Interviewer: The target is a Letm1 RBD domain-containing protein from Hypocreomycetidae, possibly just one domain of it: MVGAHVKGNLRMVFLDGDDRLLRRDGGLAALEPEEVRIACAERGVDVLGKGDGELRQRLGDWLRLTADEDPADRRRRMTVLLTTRVDNWPTTSNFALPEWHL

The starting design is a 93-residue minibinder: HHPYRFVRIIFLSFLEYAFDNGYISEEDAFEAVNKVNEAEGLEDRLDVAIELLEEAEKTQEKRNKKTGEANIEFKIAKKIFRELLKIAAELRR

This is the structural model for those sequences.
Amino acid sequence: MVGAHVKGNLRMVFLDGDDRLLRRDGGLAALEPEEVRIACAERGVDVLGKGDGELRQRLGDWLRLTADEDPADRRRRMTVLLTTRVDNWPTTSNFALPEWHL
Amino acid sequence: HHPYRFVRIIFLSFLEYAFDNGYISEEDAFEAVNKVNEAEGLEDRLDVAIELLEEAEKTQEKRNKKTGEANIEFKIAKKIFRELLKIAAELRR
Repeated sequence: MVGAHVKGNLRMVFLDGDDRLLRRDGGLAALEPEEVRIACAERGVDVLGKGDGELRQRLGDWLRLTADEDPADRRRRMTVLLTTRVDNWPTTSNFALPEWHL
Repeated sequence: HHPYRFVRIIFLSFLEYAFDNGYISEEDAFEAVNKVNEAEGLEDRLDVAIELLEEAEKTQEKRNKKTGEANIEFKIAKKIFRELLKIAAELRR
């Protein structure tokens, strides 16, 4: 219970730091195809059989959909995306956010 | 540029391992990630990660002296992580 919750949150906080760098101008563009593939896999995207162009689009969608000034809201957004298949991700950033529970 | 991305996965995996085995606390694990996230740029994140692993090793060795237990698994895991960091740095060239 506590251990799995801690590790899930630790992962989201770590990704949030990477995402800050990727959102800067040229951040995503500086990644090579293999790095994009890894970044997508870390964010719950099924990368098998997918080309670089599609994966860059999915990573870009992740960065746009998880953006928020409030760190807590960024984590709520990540939670939604991590629990939703990539094909069902919201199309706009105004989707409903869950409340956090323990 | 590119090797630094692989190192971050190994760093997080090592923190999770250390937390699971009681080598670091929940507070220490989040502090480590927060300090890495404060760094500007990928090279600085690697340097912070290395420093945090060194501090974790020192803390665990201090506990082992008090309890008389050896923490050989943590030393082995840290040595493996340092070797992976060296490989990543070499690939940067």

Where do they meet?

Designer: Mainly along the binder's first two helices. They cover a hydrophobic patch formed by the target's Val6, Leu10, Val13 and Phe14, flanked by its Lys7, Asp18 and Arg20. The start of the first helix reaches the target's Glu35, Ile38 and Glu42. All structures and outcomes here are computed predictions, not laboratory measurements.

Interviewer: Suppose I say that swapping the binder's histidine 1 to serine would impair recognition. True?

Designer: His1, at the binder's tip, only grazes target Glu35. Not true; recognition is predicted to improve, so this becomes the parent sequence. Ser1 brushes target Glu32 and Glu35, too lightly to explain the gain.

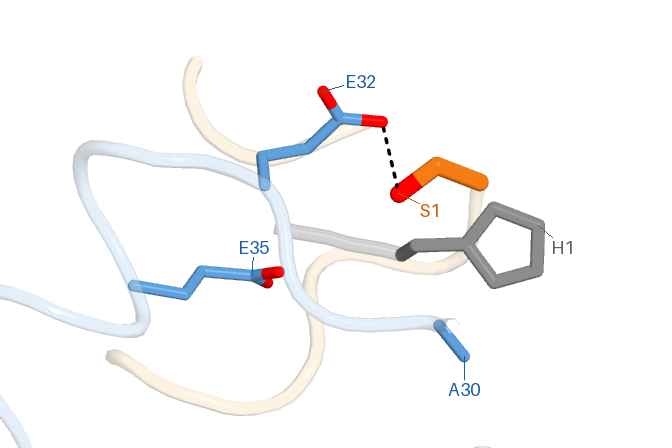
Histidine 1 to serine near target Ala30, Glu32 and Glu35, with the old binder overlaid on the new pose, the old side chain gray, the new one orange and target residues blue. Each close-up shows one of several predicted models, with close polar atoms joined by dashes; the text follows the consensus of the predictions, so the two can differ.

Interviewer: Does asparagine 37 to tyrosine, with leucine 42 to histidine, favour binding or disfavour it?

Designer: Asn37, in the second helix, hydrogen-bonds to the backbone of target Val13, rests on Gly17, and bonds to Arg20 through its own backbone. Binder Leu42, in the third helix, has no lasting target contact. The prediction strongly disfavours the pair, and the parent stays. No reliable pose emerges. Tyrosine may be too large to sit so near the target's backbone, but either swap could be responsible.

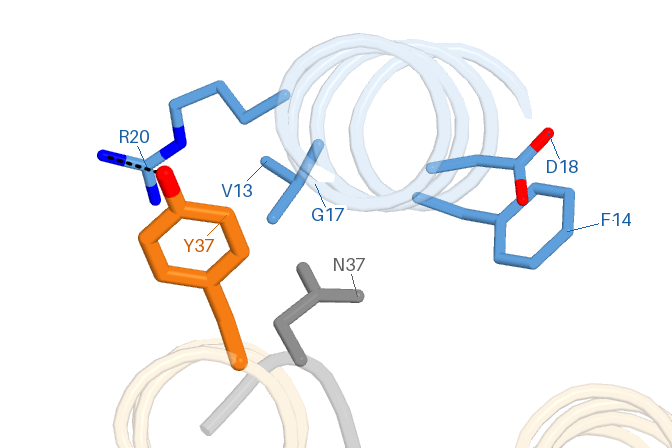
Asparagine 37 to tyrosine, with target Val13, Gly17 and Arg20.

Interviewer: Tag the mutant with alanine 29 to leucine and arginine 92 to tyrosine: better, worse or tie?

Designer: Ala29, in the second helix, sits against target Leu10, while Arg92, in the binder's fourth helix, makes no regular contact. Worse, by a wide predicted margin, so both are dropped. The mutant's placement is uncertain. Leucine might crowd a space that fits a methyl group, though its effect isn't isolated.

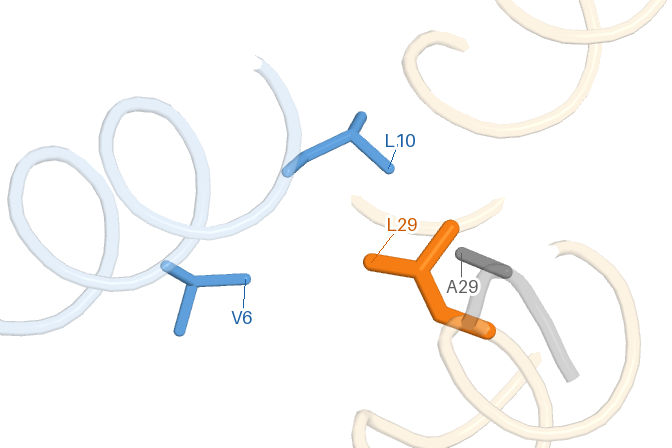
Alanine 29 to leucine, with target Val6 and Leu10.

Interviewer: Which direction does binding move with phenylalanine 19 to alanine?

Designer: Phe19, in the first helix, lies against target Val6 and Lys7. Downward, in the prediction, so Phe19 stays. There is no dependable pose to inspect, but removing the ring probably uncovers the valine and the hydrocarbon part of the lysine.

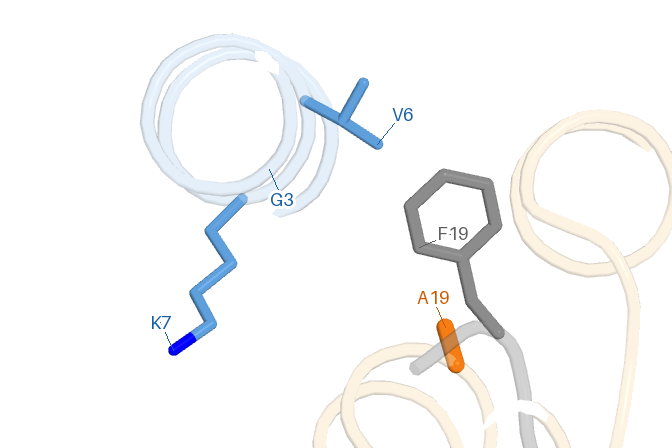
Phenylalanine 19 to alanine, with target Gly3, Val6 and Lys7.

Interviewer: Is the binder improved by serine 1 to asparagine, phenylalanine 30 to methionine and asparagine 37 to valine together?

Designer: Ser1 skims target Glu32 and Glu35. Phe30, in the second helix, covers target Asn9, Leu10 and Val13, and Asn37 has its hydrogen bonds to target Val13 and Arg20. It appears not; modelled binding worsens, and none is kept. The new contacts are unclear. Valine's side chain cannot hydrogen-bond and methionine lacks a flat ring, but the blame can't be divided among the three.

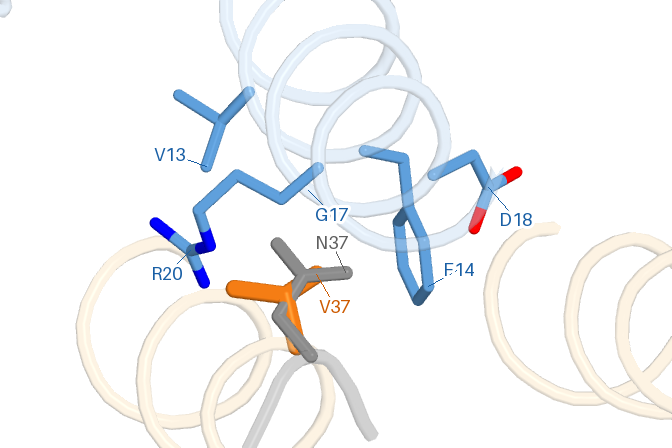
Asparagine 37 to valine, with target Val13, Gly17 and Arg20.

Interviewer: Give me a call on proline 3 to methionine: keep, cut or indifferent?

Designer: Pro3, early in the first helix, has no persistent contact with the target. Indifferent; computed binding is flat, and the parent retains proline. Met3 makes no stable contact either, which probably explains the tie. Binder Arg8 is no longer close to the like-charged target Arg43, without evident benefit.

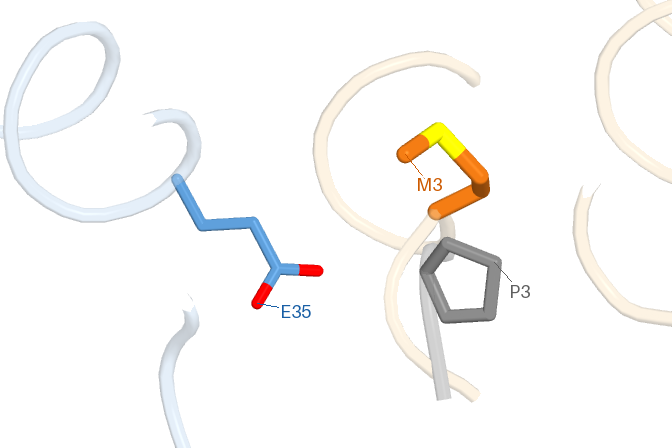
Proline 3 to methionine, with target Glu35.

Interviewer: Alanine 29 to histidine would impair recognition. True?

Designer: Ala29's methyl group meets target Leu10. True, predicted recognition is badly impaired, and alanine stays. No trustworthy pose results, but this swap comes alone. Taken with the leucine mutant, it suggests there is little room here for a larger side chain, polar or not.

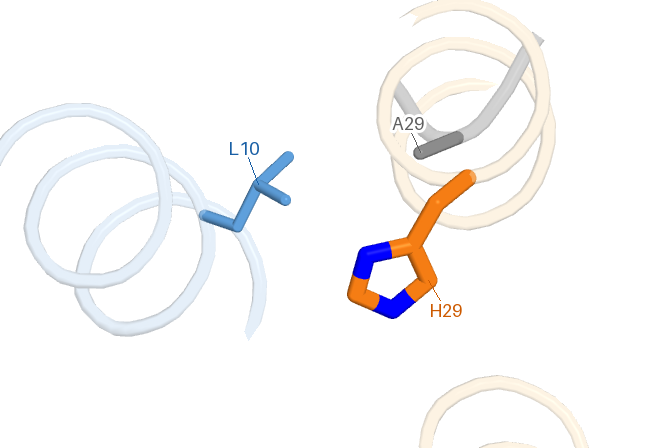
Alanine 29 to histidine, with target Leu10.

Interviewer: Does phenylalanine 11 to tryptophan favour binding or disfavour it?

Designer: Phe11, in the first helix, leans on the ring of target Phe14. The swap is predicted to disfavour it and is discarded. The mutant can't be placed with confidence, so I can only infer that tryptophan's double ring fits that space less well.

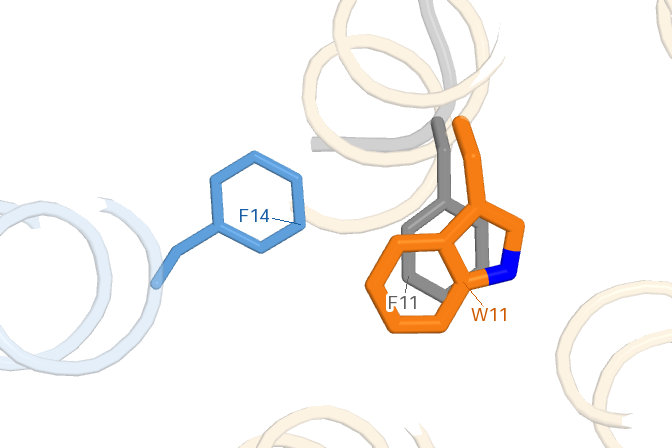
Phenylalanine 11 to tryptophan, with target Phe14.

Interviewer: How would you tag phenylalanine 19 to tryptophan: better, worse or tie?

Designer: Phe19 is the ring over target Val6 and Lys7. Worse, as modelled, so the parent stands. Again the pose is unresolved. Since both alanine and tryptophan lose here, the position seems to suit something of phenylalanine's size and shape.

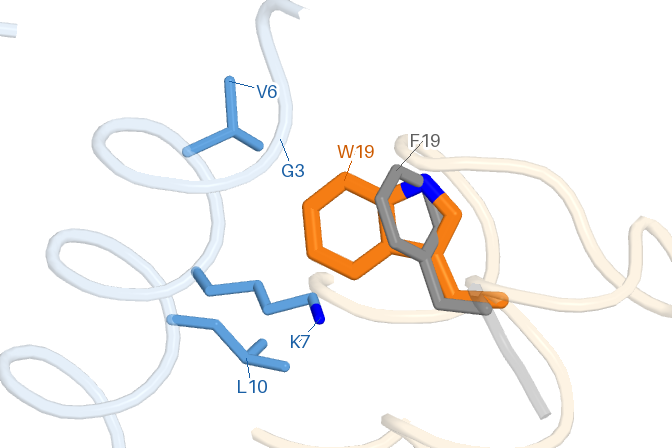
Phenylalanine 19 to tryptophan, with target Gly3, Val6, Lys7 and Leu10.

Interviewer: Which way does binding move with valine 33 to leucine plus asparagine 37 to tyrosine?

Designer: Val33 nestles against target Val13 and Phe14, and Asn37, a turn along the binder's second helix, bonds to target Val13 and Arg20. Steeply downward, by prediction, so neither is carried forward. There is no credible pose. Both mutants containing Tyr37 fare very poorly, which casts suspicion on it, but it never appears alone, and the longer leucine could also crowd the interface.

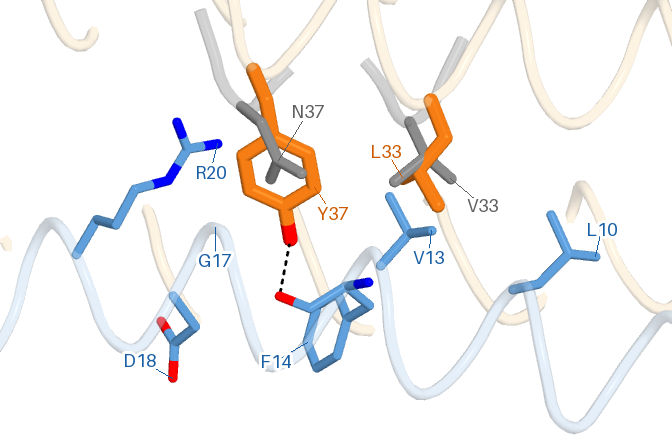
Valine 33 to leucine and asparagine 37 to tyrosine, with target Val13, Phe14, Gly17 and Arg20.

Interviewer: Is the binder improved by leucine 15 to phenylalanine?

Designer: Leu15, in the first helix, only just reaches target Leu10. It appears not; expected binding worsens greatly, and leucine stays. So faint a contact doesn't explain that, and no firm pose is available. Perhaps the ring disturbs how the binder's own helices fit together.

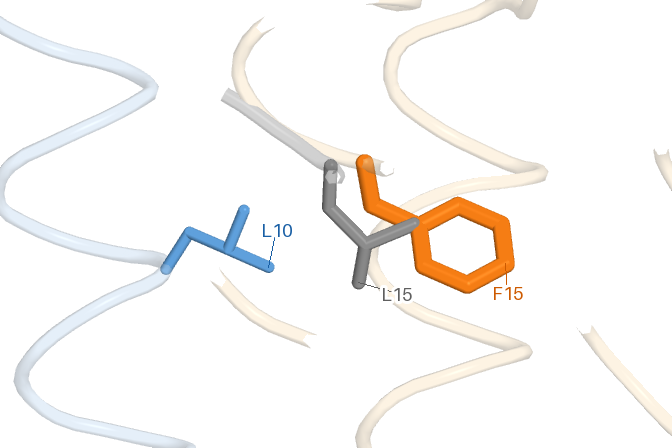
Leucine 15 to phenylalanine, with target Leu10.

Interviewer: Your call on isoleucine 9 to tyrosine with glutamate 26 to methionine: keep, cut or indifferent?

Designer: Ile9, in the first helix, lightly touches target Ile38 and Glu42. Binder Glu26, in the second, rests on target Val6. Cut; predicted binding worsens. Tyrosine may be too bulky there, but with two swaps and an uncertain pose, the cause remains open.

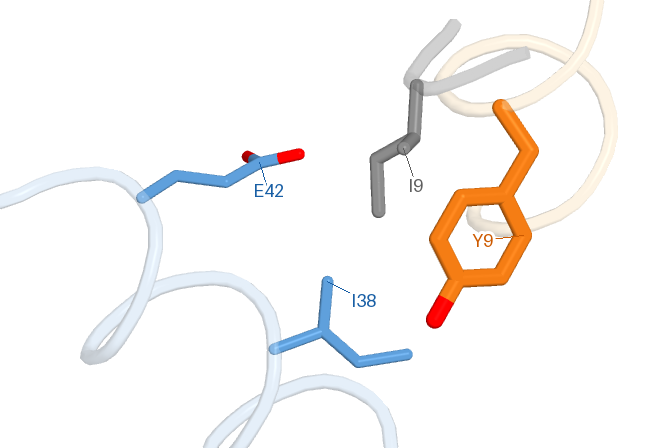
Isoleucine 9 to tyrosine, with target Ile38 and Glu42.

Interviewer: Histidine 2 to leucine would impair recognition. True?

Designer: His2 opens the first helix and, in the parent, makes only glancing contact with target Glu35. Not true; computed recognition improves, and Leu2 joins Ser1 in the parent sequence. Leu2 lies against Glu35, and the backbones of both binder residues now hydrogen-bond to it. Backbone NH groups at a helix's start are natural partners for a carboxylate, so leucine may help by settling this end into place.

Elsewhere, binder Phe19 gains contact with target Gly3. Binder Arg8 loses its salt bridge to target Glu42 but escapes Arg43, and binder Asn37 loses its backbone bond to target Arg20.

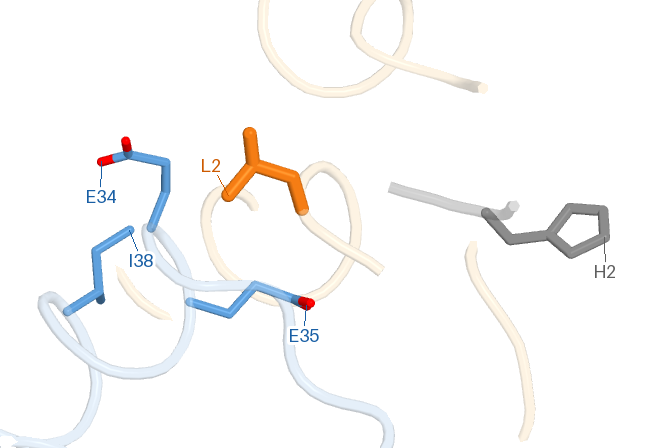
Histidine 2 to leucine, with the old binder overlaid on the new pose beside target Glu34, Glu35 and Ile38.

Interviewer: Does phenylalanine 30 to tyrosine favour binding or disfavour it?

Designer: Phe30 spans target Asn9, Leu10 and Val13. Neither, it seems from the prediction, so the parent is unchanged. Tyr30 keeps those contacts and adds a hydrogen bond to Asn9. Such a bond may merely replace bonds to water, giving little net gain.

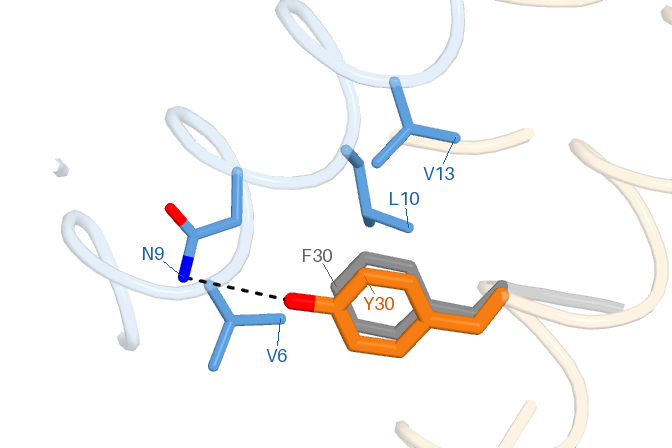
Phenylalanine 30 to tyrosine, with target Val6, Asn9, Leu10 and Val13.

Interviewer: Tag the mutant combining leucine 12 to isoleucine, glutamate 16 to leucine and phenylalanine 30 to tyrosine: better, worse or tie?

Designer: In the first helix, Leu12 touches target Phe14 and Glu16 touches target Lys7. Phe30 still covers target Asn9, Leu10 and Val13. Better, as predicted binding goes, and all three enter the parent sequence.

Ile12 stays on target Phe14, while Leu16 reaches target Lys7, Leu10 and Arg11. Tyr30 touches only target Asn9 and Leu10, without the hydrogen bond. Binder Tyr4 gains a hydrogen bond to target Asp18, and binder Arg8 regains its bridge to target Glu42. Leu16 is a plausible contributor, since lysine and arginine have long hydrocarbon stems that suit a nonpolar neighbour. Tyr30 alone ties, but nothing separates Leu16 from Ile12 or from a joint effect.

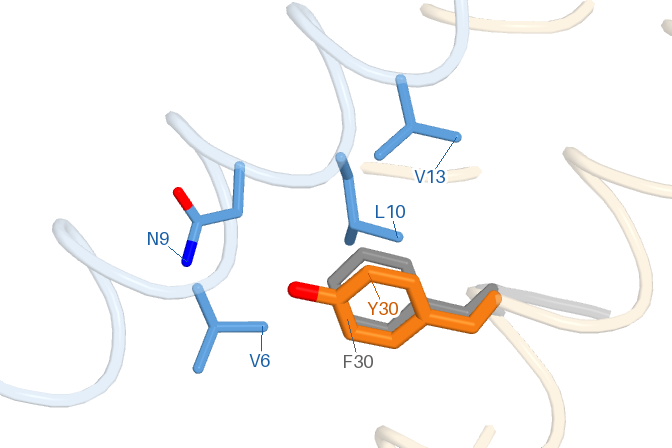
Phenylalanine 30 to tyrosine in the combined mutant, with target Val6, Asn9, Leu10 and Val13.

Interviewer: Which direction does binding move with arginine 5 to threonine and valine 36 to threonine?

Designer: In the parent, Arg5 of the first helix forms salt bridges with target Asp18 and Glu42 and lies along Glu35 and Ile38, but sits near the target's positive Arg43. Val36, in the binder's second helix, touches target Phe14. Upward, in the prediction, and both swaps are kept.

Thr5 hydrogen-bonds to target Glu35 and still touches Ile38, while Thr36 remains on target Phe14. A short polar side chain at position 5 may cost less to hold in place than a flexible arginine, although binder Arg8 now lies near target Arg43 again. Neither threonine can take sole credit.

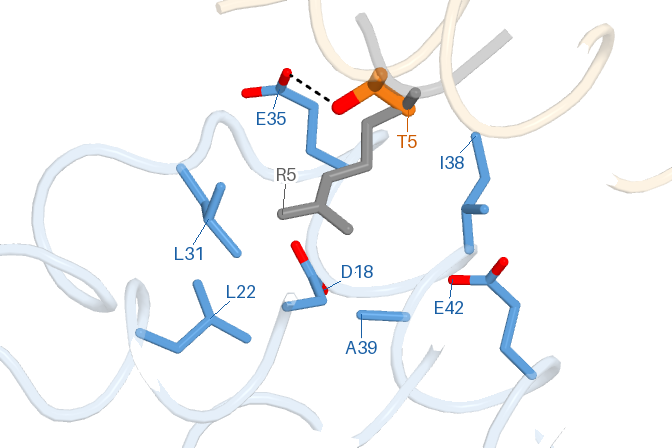
Arginine 5 to threonine, with target Asp18, Glu35, Ile38 and Glu42.

Interviewer: Which design comes out best overall?

Designer: That mutant, carrying Ser1, Leu2, Thr5, Ile12, Leu16, Tyr30 and Thr36. It is predicted to bind far better than the start, with a confidently modelled interface: SLPYTFVRIIFISFLLYAFDNGYISEEDAYEAVNKTNEAEGLEDRLDVAIELLEEAEKTQEKRNKKTGEANIEFKIAKKIFRELLKIAAELRR

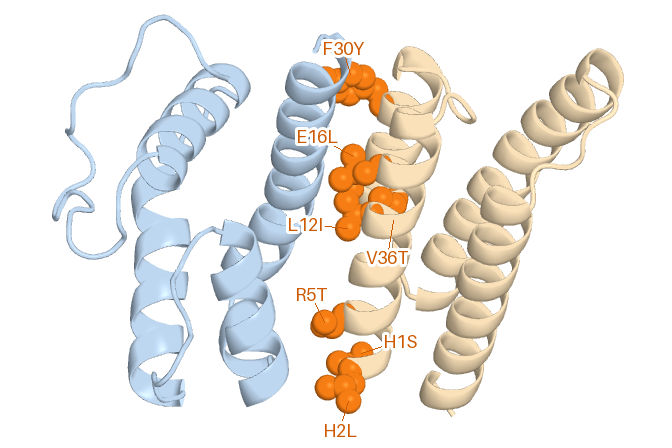
The whole final complex, with the target pale blue, the binder pale orange and side chains that differ from the start as orange spheres.

Interviewer: So what does this target want from a binder?

Designer: The predictions favour closely fitted, mostly nonpolar cover for its hydrophobic patch. Binder Phe11, Ile12, Val33 and Thr36 surround target Phe14. Binder Leu16, a small Ala29 and either phenylalanine or tyrosine at 30 meet target Leu10, and binder Phe19 covers target Val6 and Lys7.

Around that patch they favour polar partners: Asn37 for the target's Val13 backbone, Arg8 for its Asp18 and Glu42, and Asp20 for its Lys7, though Arg8 and Asp20 are never varied. Target Glu35 takes hydrogen bonds from the binder's Thr5 and the backbones of Ser1 and Leu2.

They disfavour extra bulk at binder positions 11, 15 and 29, and either shrinking or enlarging Phe19. Replacing Asn37 also looks risky, although that evidence comes only from combined swaps.